Student: This target has a single tryptophan, on a strand in the middle of the binding site. I'd like to know what a binder has to offer it and its neighbours. The target is a 2Fe-2S ferredoxin from an archaeon: MAGDGTTVTDPKGRPQPGYERHVFICGHERPPDAARPCCAGRDSLAVLKQMKATAREAGLTGVRVQKSGCLDFCENGISCVVYPEGVWYRIADPERDVPEIIERHLRHGEVVERCLMKF
The starting binder is a 94-residue minibinder: QFDFFYDDFDDDDELSAYDSLSTFIVKKHYHYLRKGDHKKSLEVLKEMLDDLKNGRTFSFVSFLKEKFSDDEIRSAMRYAEEWLEKMIDYWERQ

Predicted structure:
Amino acid sequence: MAGDGTTVTDPKGRPQPGYERHVFICGHERPPDAARPCCAGRDSLAVLKQMKATAREAGLTGVRVQKSGCLDFCENGISCVVYPEGVWYRIADPERDVPEIIERHLRHGEVVERCLMKF
Amino acid sequence: QFDFFYDDFDDDDELSAYDSLSTFIVKKHYHYLRKGDHKKSLEVLKEMLDDLKNGRTFSFVSFLKEKFSDDEIRSAMRYAEEWLEKMIDYWERQ
Repeated sequence: MAGDGTTVTDPKGRPQPGYERHVFICGHERPPDAARPCCAGRDSLAVLKQMKATAREAGLTGVRVQKSGCLDFCENGISCVVYPEGVWYRIADPERDVPEIIERHLRHGEVVERCLMKF
Repeated sequence: QFDFFYDDFDDDDELSAYDSLSTFIVKKHYHYLRKGDHKKSLEVLKEMLDDLKNGRTFSFVSFLKEKFSDDEIRSAMRYAEEWLEKMIDYWERQ
């Protein structure tokens, strides 16, 4: 352990890095000169907020839900990736899909096959 | 003092250093995982972990320097290191 007096801290005060389960919600990729967000970026922020709130209300621990950069599959749905399993979902109907992903996958470890992204 | 229980979504219109680094890791890992090359995808995770542990400046760290301080990047790299260790452990047990 490097005890050189330089402390790297998490600005959010999280107790440990590398959560048990890590959820990435695709956000808008911004080029350096981007003048405005895309429609997918706005929708994904709402889904991100919904999933965080729903997971918190469900009492899940050890789960981080975060915005990701562009995951390259943002055509008509919001990409959602759950780690460590590396499972990719396309969220087409957040009101139905988010609660199901939280209850089945995040709580019980069950892949939600109907939401799986098709490449 | 800031007391939100969220990751500050309202303040997160832009990606943090860790958000950016973890996204890069996911994309690189998934490139091989989607091809069914489980062995190569695990090797890539191990290569990225080794790079982080040895402080090697490579493409994903250099793009972070355009936007983030050295302290922010160092924090992101430490969290990514611990996360990679958990991912590697998971995939080795599969």

Tutor: That tryptophan is Trp88, and the binder's Tyr30 packs against it. Nearby, the target shows more aromatic surface at Phe24 and Tyr83, then a basic stretch with Arg64 and Lys67. The binder answers with an acidic loop, residues 7 to 14, and two helices, the first and the fourth. One caution: the structures are computed, and every effect on binding I mention is a model's prediction, not a laboratory measurement.

Student: The starting binder is our first working design, then. Asp19, on helix 1, forms a salt bridge with the target's Arg64 and hydrogen-bonds to Gln66. True or false: Asp19→Glu changes predicted binding very little.

Tutor: True; the prediction is about level, so the working design stays. Glu19 pairs with the target's Lys67 instead of Arg64, while Asp13 loses its backbone hydrogen bond to Lys67. One acid-base pairing replaces another, which probably explains the small net effect.

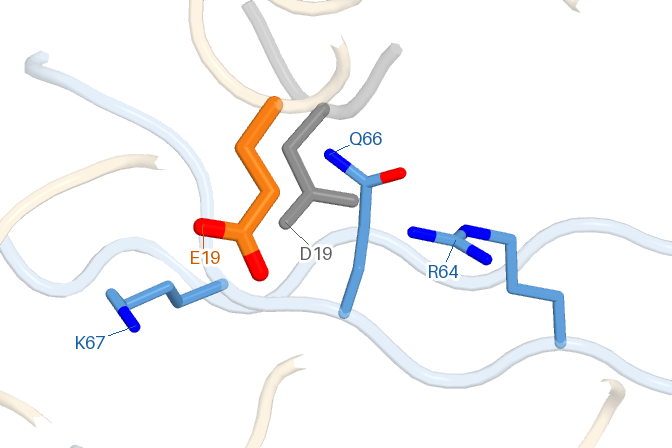
Asp19→Glu with the target's Arg64, Gln66 and Lys67; the old side chain is gray, the new one orange and the target's residues blue. Dashes in these pictures mark polar contacts in a single prediction; some don't hold up in repeat predictions, and the text doesn't count them.

Student: Glu82 is on helix 4, resting on the target's Pro17. Is the variant with Glu82→Ala weaker or stronger?

Tutor: Neither, by the prediction, and the mutation isn't kept. Ala82 still packs against Pro17. Proline offers no charge for a glutamate to pair with, so losing the acid likely costs little.

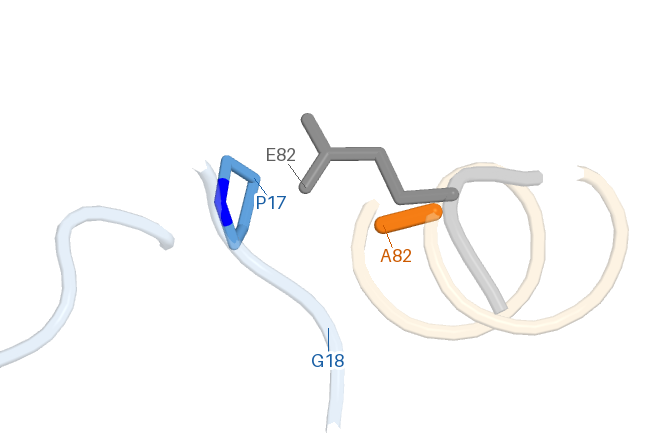
Glu82→Ala beside the target's Pro17 and Gly18.

Student: In the loop, Asp8 only grazes the target's Lys12 and Lys52. Does Asp8→Ala reduce the predicted affinity?

Tutor: No, it leaves it about as it is, and the working design is unchanged. Ala8 has no lasting contact. The pose shifts too: Leu15 no longer packs on the target's Ser68, nor Tyr30 on Phe119. The contacts don't explain why those losses cost so little, though Asp8's own contact was slight to begin with.

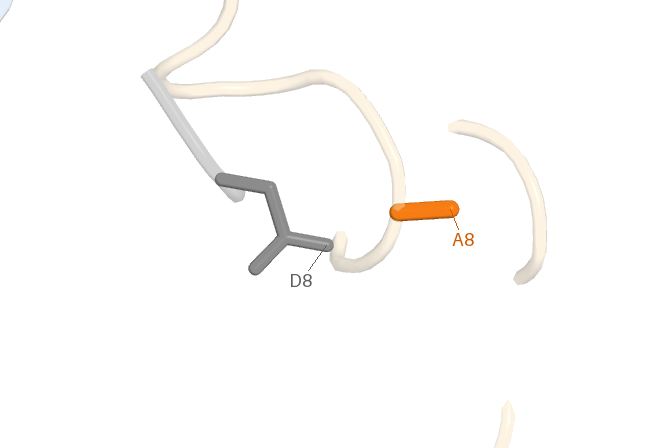
Asp8→Ala, with the old binder laid onto the new pose and no target residue close enough to be drawn.

Student: Next door, Asp7 has a slight contact with Lys52. What's the predicted verdict on Asp7→Gln?

Tutor: Indifferent: no real change, so it isn't carried forward. Gln7 makes no stable contact. Elsewhere, Tyr79 gains packing on the target's Tyr19, while Thr23 loses its hydrogen bond to the backbone of Gly69. Asp7 had little contact to lose, which fits the result.

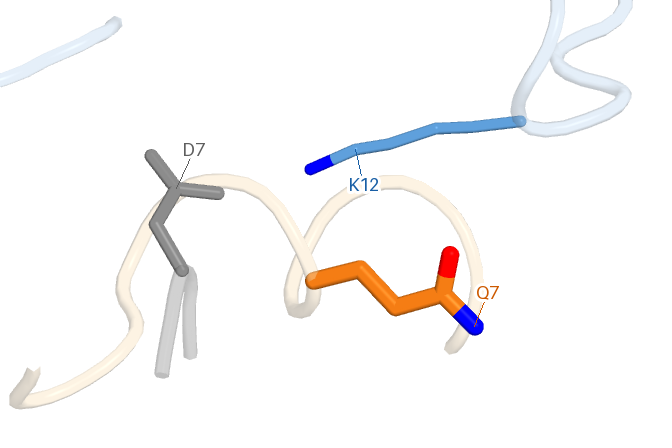
Asp7→Gln near the target's Lys12, with the old binder laid onto the new pose.

Student: Now Lys86, on helix 4, which packs on the target's Gly18. True or false: Lys86→Trp changes predicted binding very little.

Tutor: False; binding is predicted to improve, and this variant becomes the working design. Trp86 packs on the target's Tyr19, His22, Tyr83 and Pro84, and its side chain hydrogen-bonds to the backbone of Tyr19. In the shifted pose, Tyr30 also gains a hydrogen bond to Asp72, and Trp83 gains one to His22. A broad aromatic side chain probably suits this ring-rich surface better than a lysine.

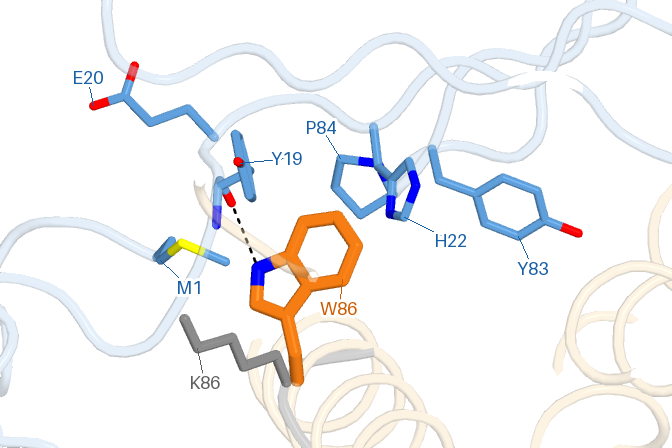
Lys86→Trp with the target's Met1, Tyr19, Glu20, His22, Tyr83 and Pro84, the old binder laid onto the new pose.

Student: With Trp86 in place, take Glu14, at the end of the acidic loop. Its backbone hydrogen-bonds to Lys67. Weaker or stronger with Glu14→Leu?

Tutor: Weaker, and by a large margin in the prediction; the mutation is dropped. Leu14 has no lasting contact, and the backbone bond to Lys67 is gone. Thr23 also loses its contacts with Gly69, and Tyr30 its hydrogen bond to Asp72. Leucine has the same backbone, so the side chain's effect must be indirect; perhaps a greasy residue suits this basic neighbourhood less well than an acid.

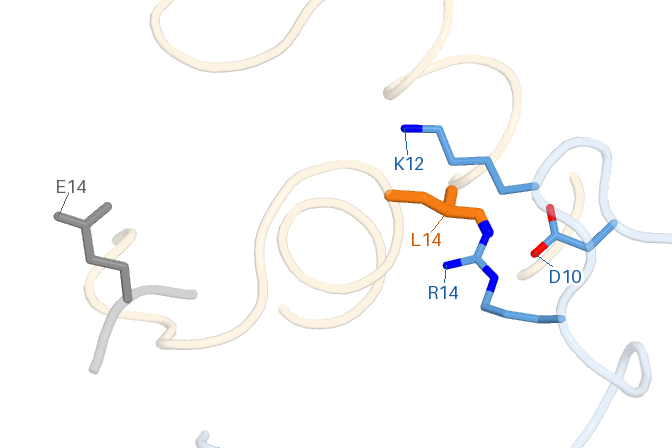
Glu14→Leu near the target's Asp10, Lys12 and Arg14, with the old binder laid onto the new pose.

Student: Phe9 packed on Lys49 and Lys52 in the starting binder, but in the working design this loop residue has no stable contact. Does Phe9→Ile reduce the predicted affinity?

Tutor: No, it leaves it roughly as is, and the working design stands. Ile9 just brushes Lys52. One hydrophobic side chain replaces another where neither has a firm hold, so a small effect is unsurprising.

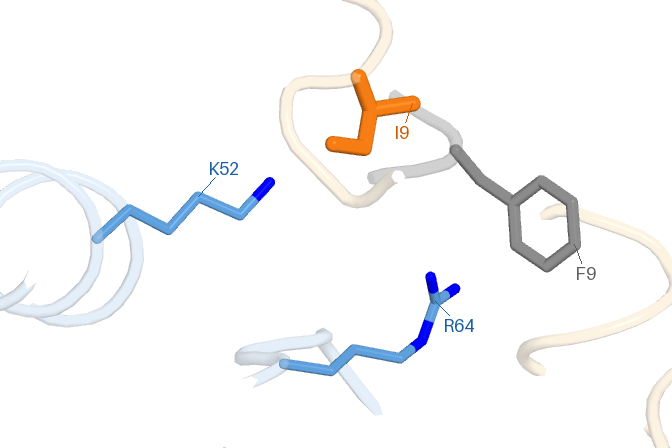
Phe9→Ile near the target's Lys52 and Arg64.

Student: Back to Asp8, which now has no firm contact either. What's the predicted verdict on Asp8→Asn?

Tutor: Indifferent: no real change, and Asp8 stays. Asn8 doesn't settle against the target either. Removing the charge while keeping a similar size seems to matter little here, in line with the alanine result on the starting binder.

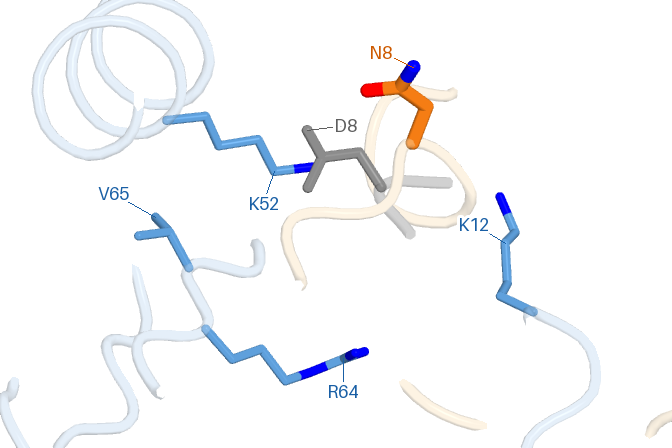
Asp8→Asn near the target's Lys12, Lys52, Arg64 and Val65.

Student: Tyr6, earlier in the loop, makes no steady contact in the working design. True or false: Tyr6→Glu changes predicted binding very little.

Tutor: False; binding is predicted to deteriorate, so Tyr6 is retained. That is instructive, because Glu6 gains a salt bridge with the target's Arg56, and Phe5 now packs on Ala55 and Arg56. But the pose shifts: Trp86 loses its packing on His22 and Tyr83, and Tyr30 its hydrogen bond to Asp72. The new charge pair probably doesn't repay those losses.

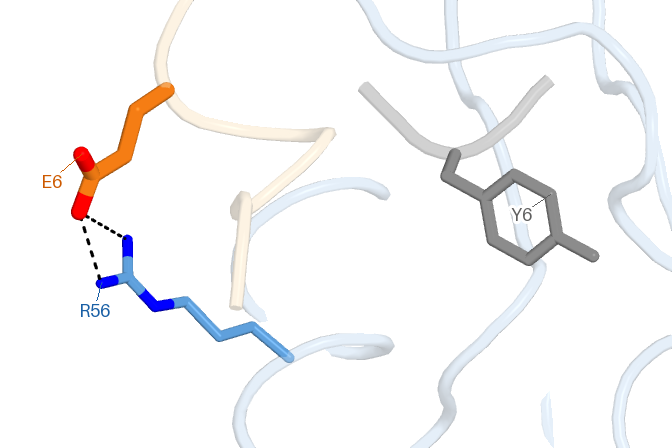
Tyr6→Glu with the target's Arg56, the old binder laid onto the new pose.

Student: Phe4 is also in the loop, without a firm contact. Weaker or stronger with Phe4→Lys?

Tutor: Neither, according to the prediction; the working design is unchanged. Lys4 finds no stable partner, and Lys27 loses its hydrogen bond to the backbone of Cys70. Since position 4 isn't engaged before or after, its chemistry probably has little influence.

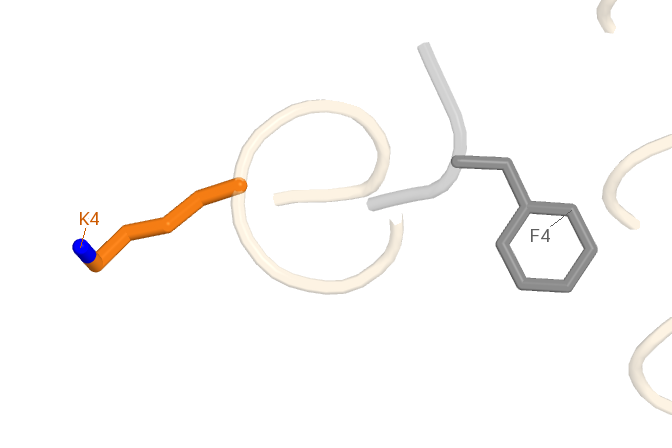
Phe4→Lys, with the old binder laid onto the new pose and no target residue close enough to be drawn.

Student: Asp8 again, still without a firm contact, but this time a large hydrophobic residue. Does Asp8→Met reduce the predicted affinity?

Tutor: No, it's about the same, and the mutation isn't adopted. Met8 touches Gly69 and Cys70 only lightly. Asp13 gains hydrogen bonds to the target's His28 and to the backbone of Glu29, yet the prediction doesn't rise, and the contacts don't say why.

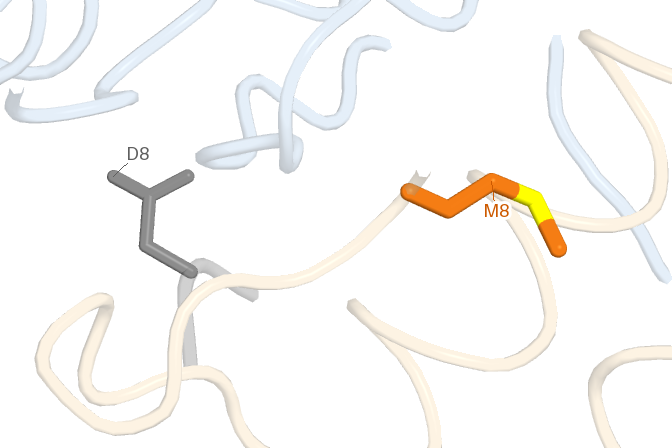
Asp8→Met, with the old binder laid onto the new pose and no target residue close enough to be drawn.

Student: Asp12, in the same loop, hydrogen-bonds to Lys67 through its backbone. What's the predicted verdict on Asp12→Tyr?

Tutor: Unfavorable: weaker binding, so Asp12 stays. Tyr12 keeps the backbone bond and even packs on the target's Leu45 and Lys49. However, Trp86 loses its packing on His22, and Met87 on Pro84. A bulky ring in place of a small acid may shift the binder at the expense of helix 4.

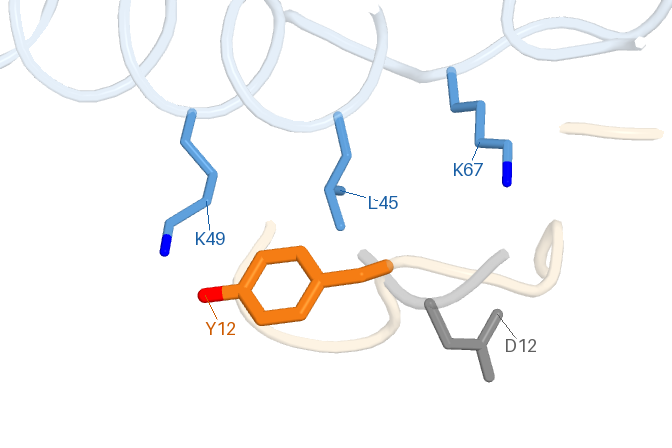
Asp12→Tyr with the target's Leu45, Lys49 and Lys67.

Student: Arg34, on helix 1, packs on the target's Phe119. True or false: Arg34→Glu changes predicted binding very little.

Tutor: False; binding is predicted to deteriorate, and Arg34 is kept. Glu34 has no stable contact. Tyr30 picks up packing on Phe119 but loses its hydrogen bond to Asp72, and Trp86 comes away from His22 and Tyr83. Glutamate is shorter and oppositely charged, so it is probably a poor stand-in for arginine beside that ring.

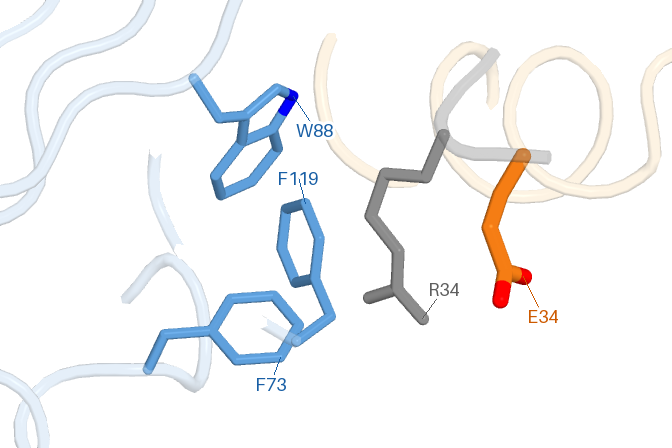
Arg34→Glu near the target's Phe73, Trp88 and Phe119.

Student: Tyr6 once more, still with no firm contact of its own. Weaker or stronger with Tyr6→Asp?

Tutor: Weaker, in the prediction, so the tyrosine stays again. Asp6 gains no lasting contact, not even the salt bridge that Glu6 found. Trp86 loses His22, Arg34 loses Phe119 and Tyr30 loses its bond to Asp72. Both acids do worse here, which suggests that position 6 prefers an aromatic residue to a negative charge.

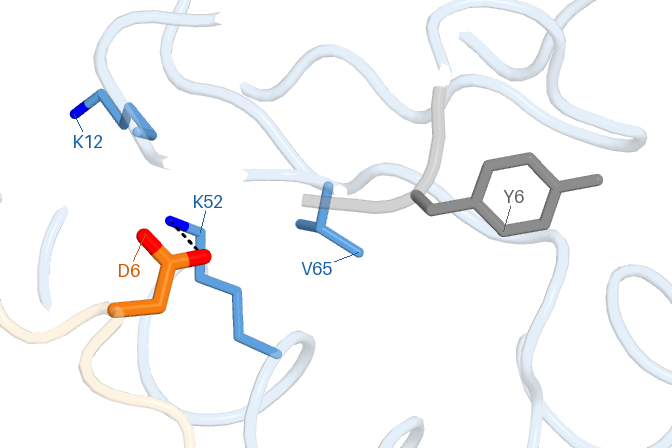
Tyr6→Asp near the target's Lys12, Lys52 and Val65, with the old binder laid onto the new pose.

Student: Let's return to Asp19. In the working design it no longer holds Arg64 and only skims Gln66 and Lys67. Does Asp19→Glu reduce the predicted affinity now?

Tutor: No, it raises it, and this variant becomes the working design, carrying Trp86 and Glu19 together. Glu19 packs on Lys67 and forms a salt bridge with it. On the starting binder, the same mutation gave up a salt bridge to Arg64; here there was none to lose. That probably explains the different result, with glutamate's extra length helping it engage the lysine.

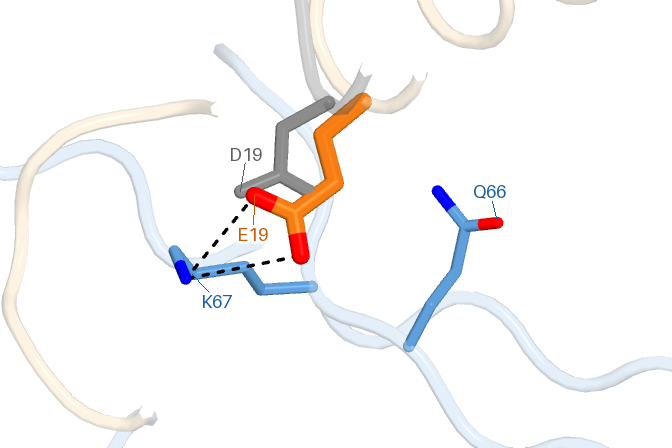
Asp19→Glu in the design carrying Trp86, with the target's Gln66 and Lys67.

Student: Phe5, in the loop, lightly touches the target's Arg14 and Val63. What's the predicted verdict on Phe5→Tyr?

Tutor: Indifferent: no real change, so Phe5 remains. Tyr5 makes only a light contact with Arg64. Both side chains are aromatic and of similar size, so the added hydroxyl probably finds little to do.

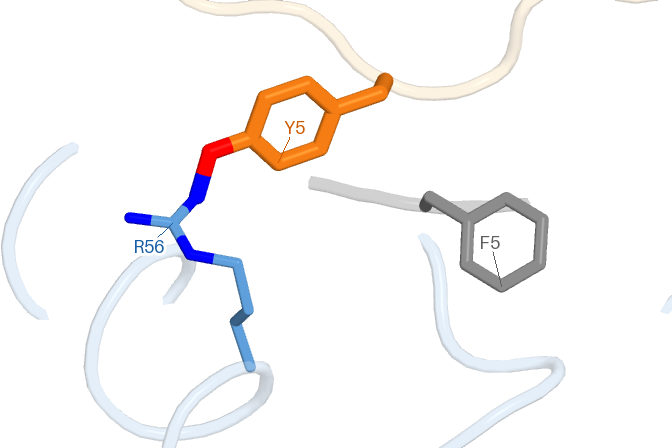
Phe5→Tyr near the target's Arg56, with the old binder laid onto the new pose.

Student: So which design is the overall best?

Tutor: The one with Lys86→Trp + Asp19→Glu, predicted to bind far better than the starting binder: QFDFFYDDFDDDDELSAYESLSTFIVKKHYHYLRKGDHKKSLEVLKEMLDDLKNGRTFSFVSFLKEKFSDDEIRSAMRYAEEWLEWMIDYWERQ

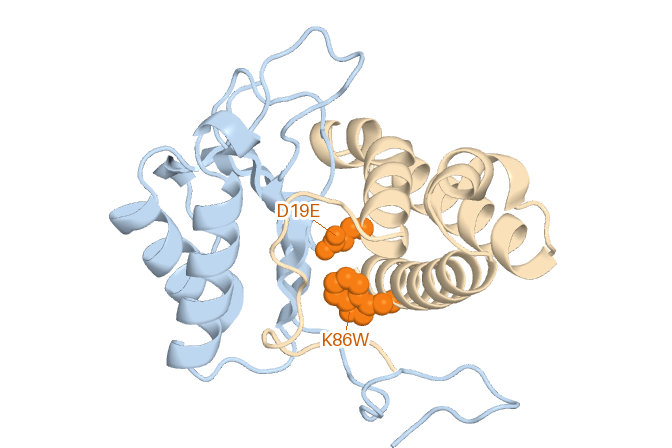
The whole final complex, with the target pale blue, the binder pale orange and the side chains that differ from the start shown as orange spheres.

Student: What, then, does this target want from a binder?

Tutor: The predictions favor aromatic side chains over its ring-rich surface. Trp86 covers Tyr19, His22, Tyr83 and Pro84, Trp83 sits on His22, Phe24 and Tyr83, and Tyr30 reaches Trp88 and Asp72. Of these, only position 86 was varied, and there tryptophan beats lysine.

Facing Lys67, they favor an acid. Glutamate at 19 helps once Trp86 is present, though not on the starting binder. Keep Glu14 rather than leucine, and Asp12 rather than tyrosine, remembering that both reach Lys67 through their backbones. On helix 1, keep Arg34 beside Phe119, not glutamate.

Avoid an acid at position 6, even one that can pair with Arg56. Positions 4, 5, 7, 8, 9 and 82 look tolerant of the mutations seen here, although 7 and 82 were examined only before Trp86 arrived. Above all, judge a mutation by the whole interface: a new contact in the loop can come with lost packing around Trp86.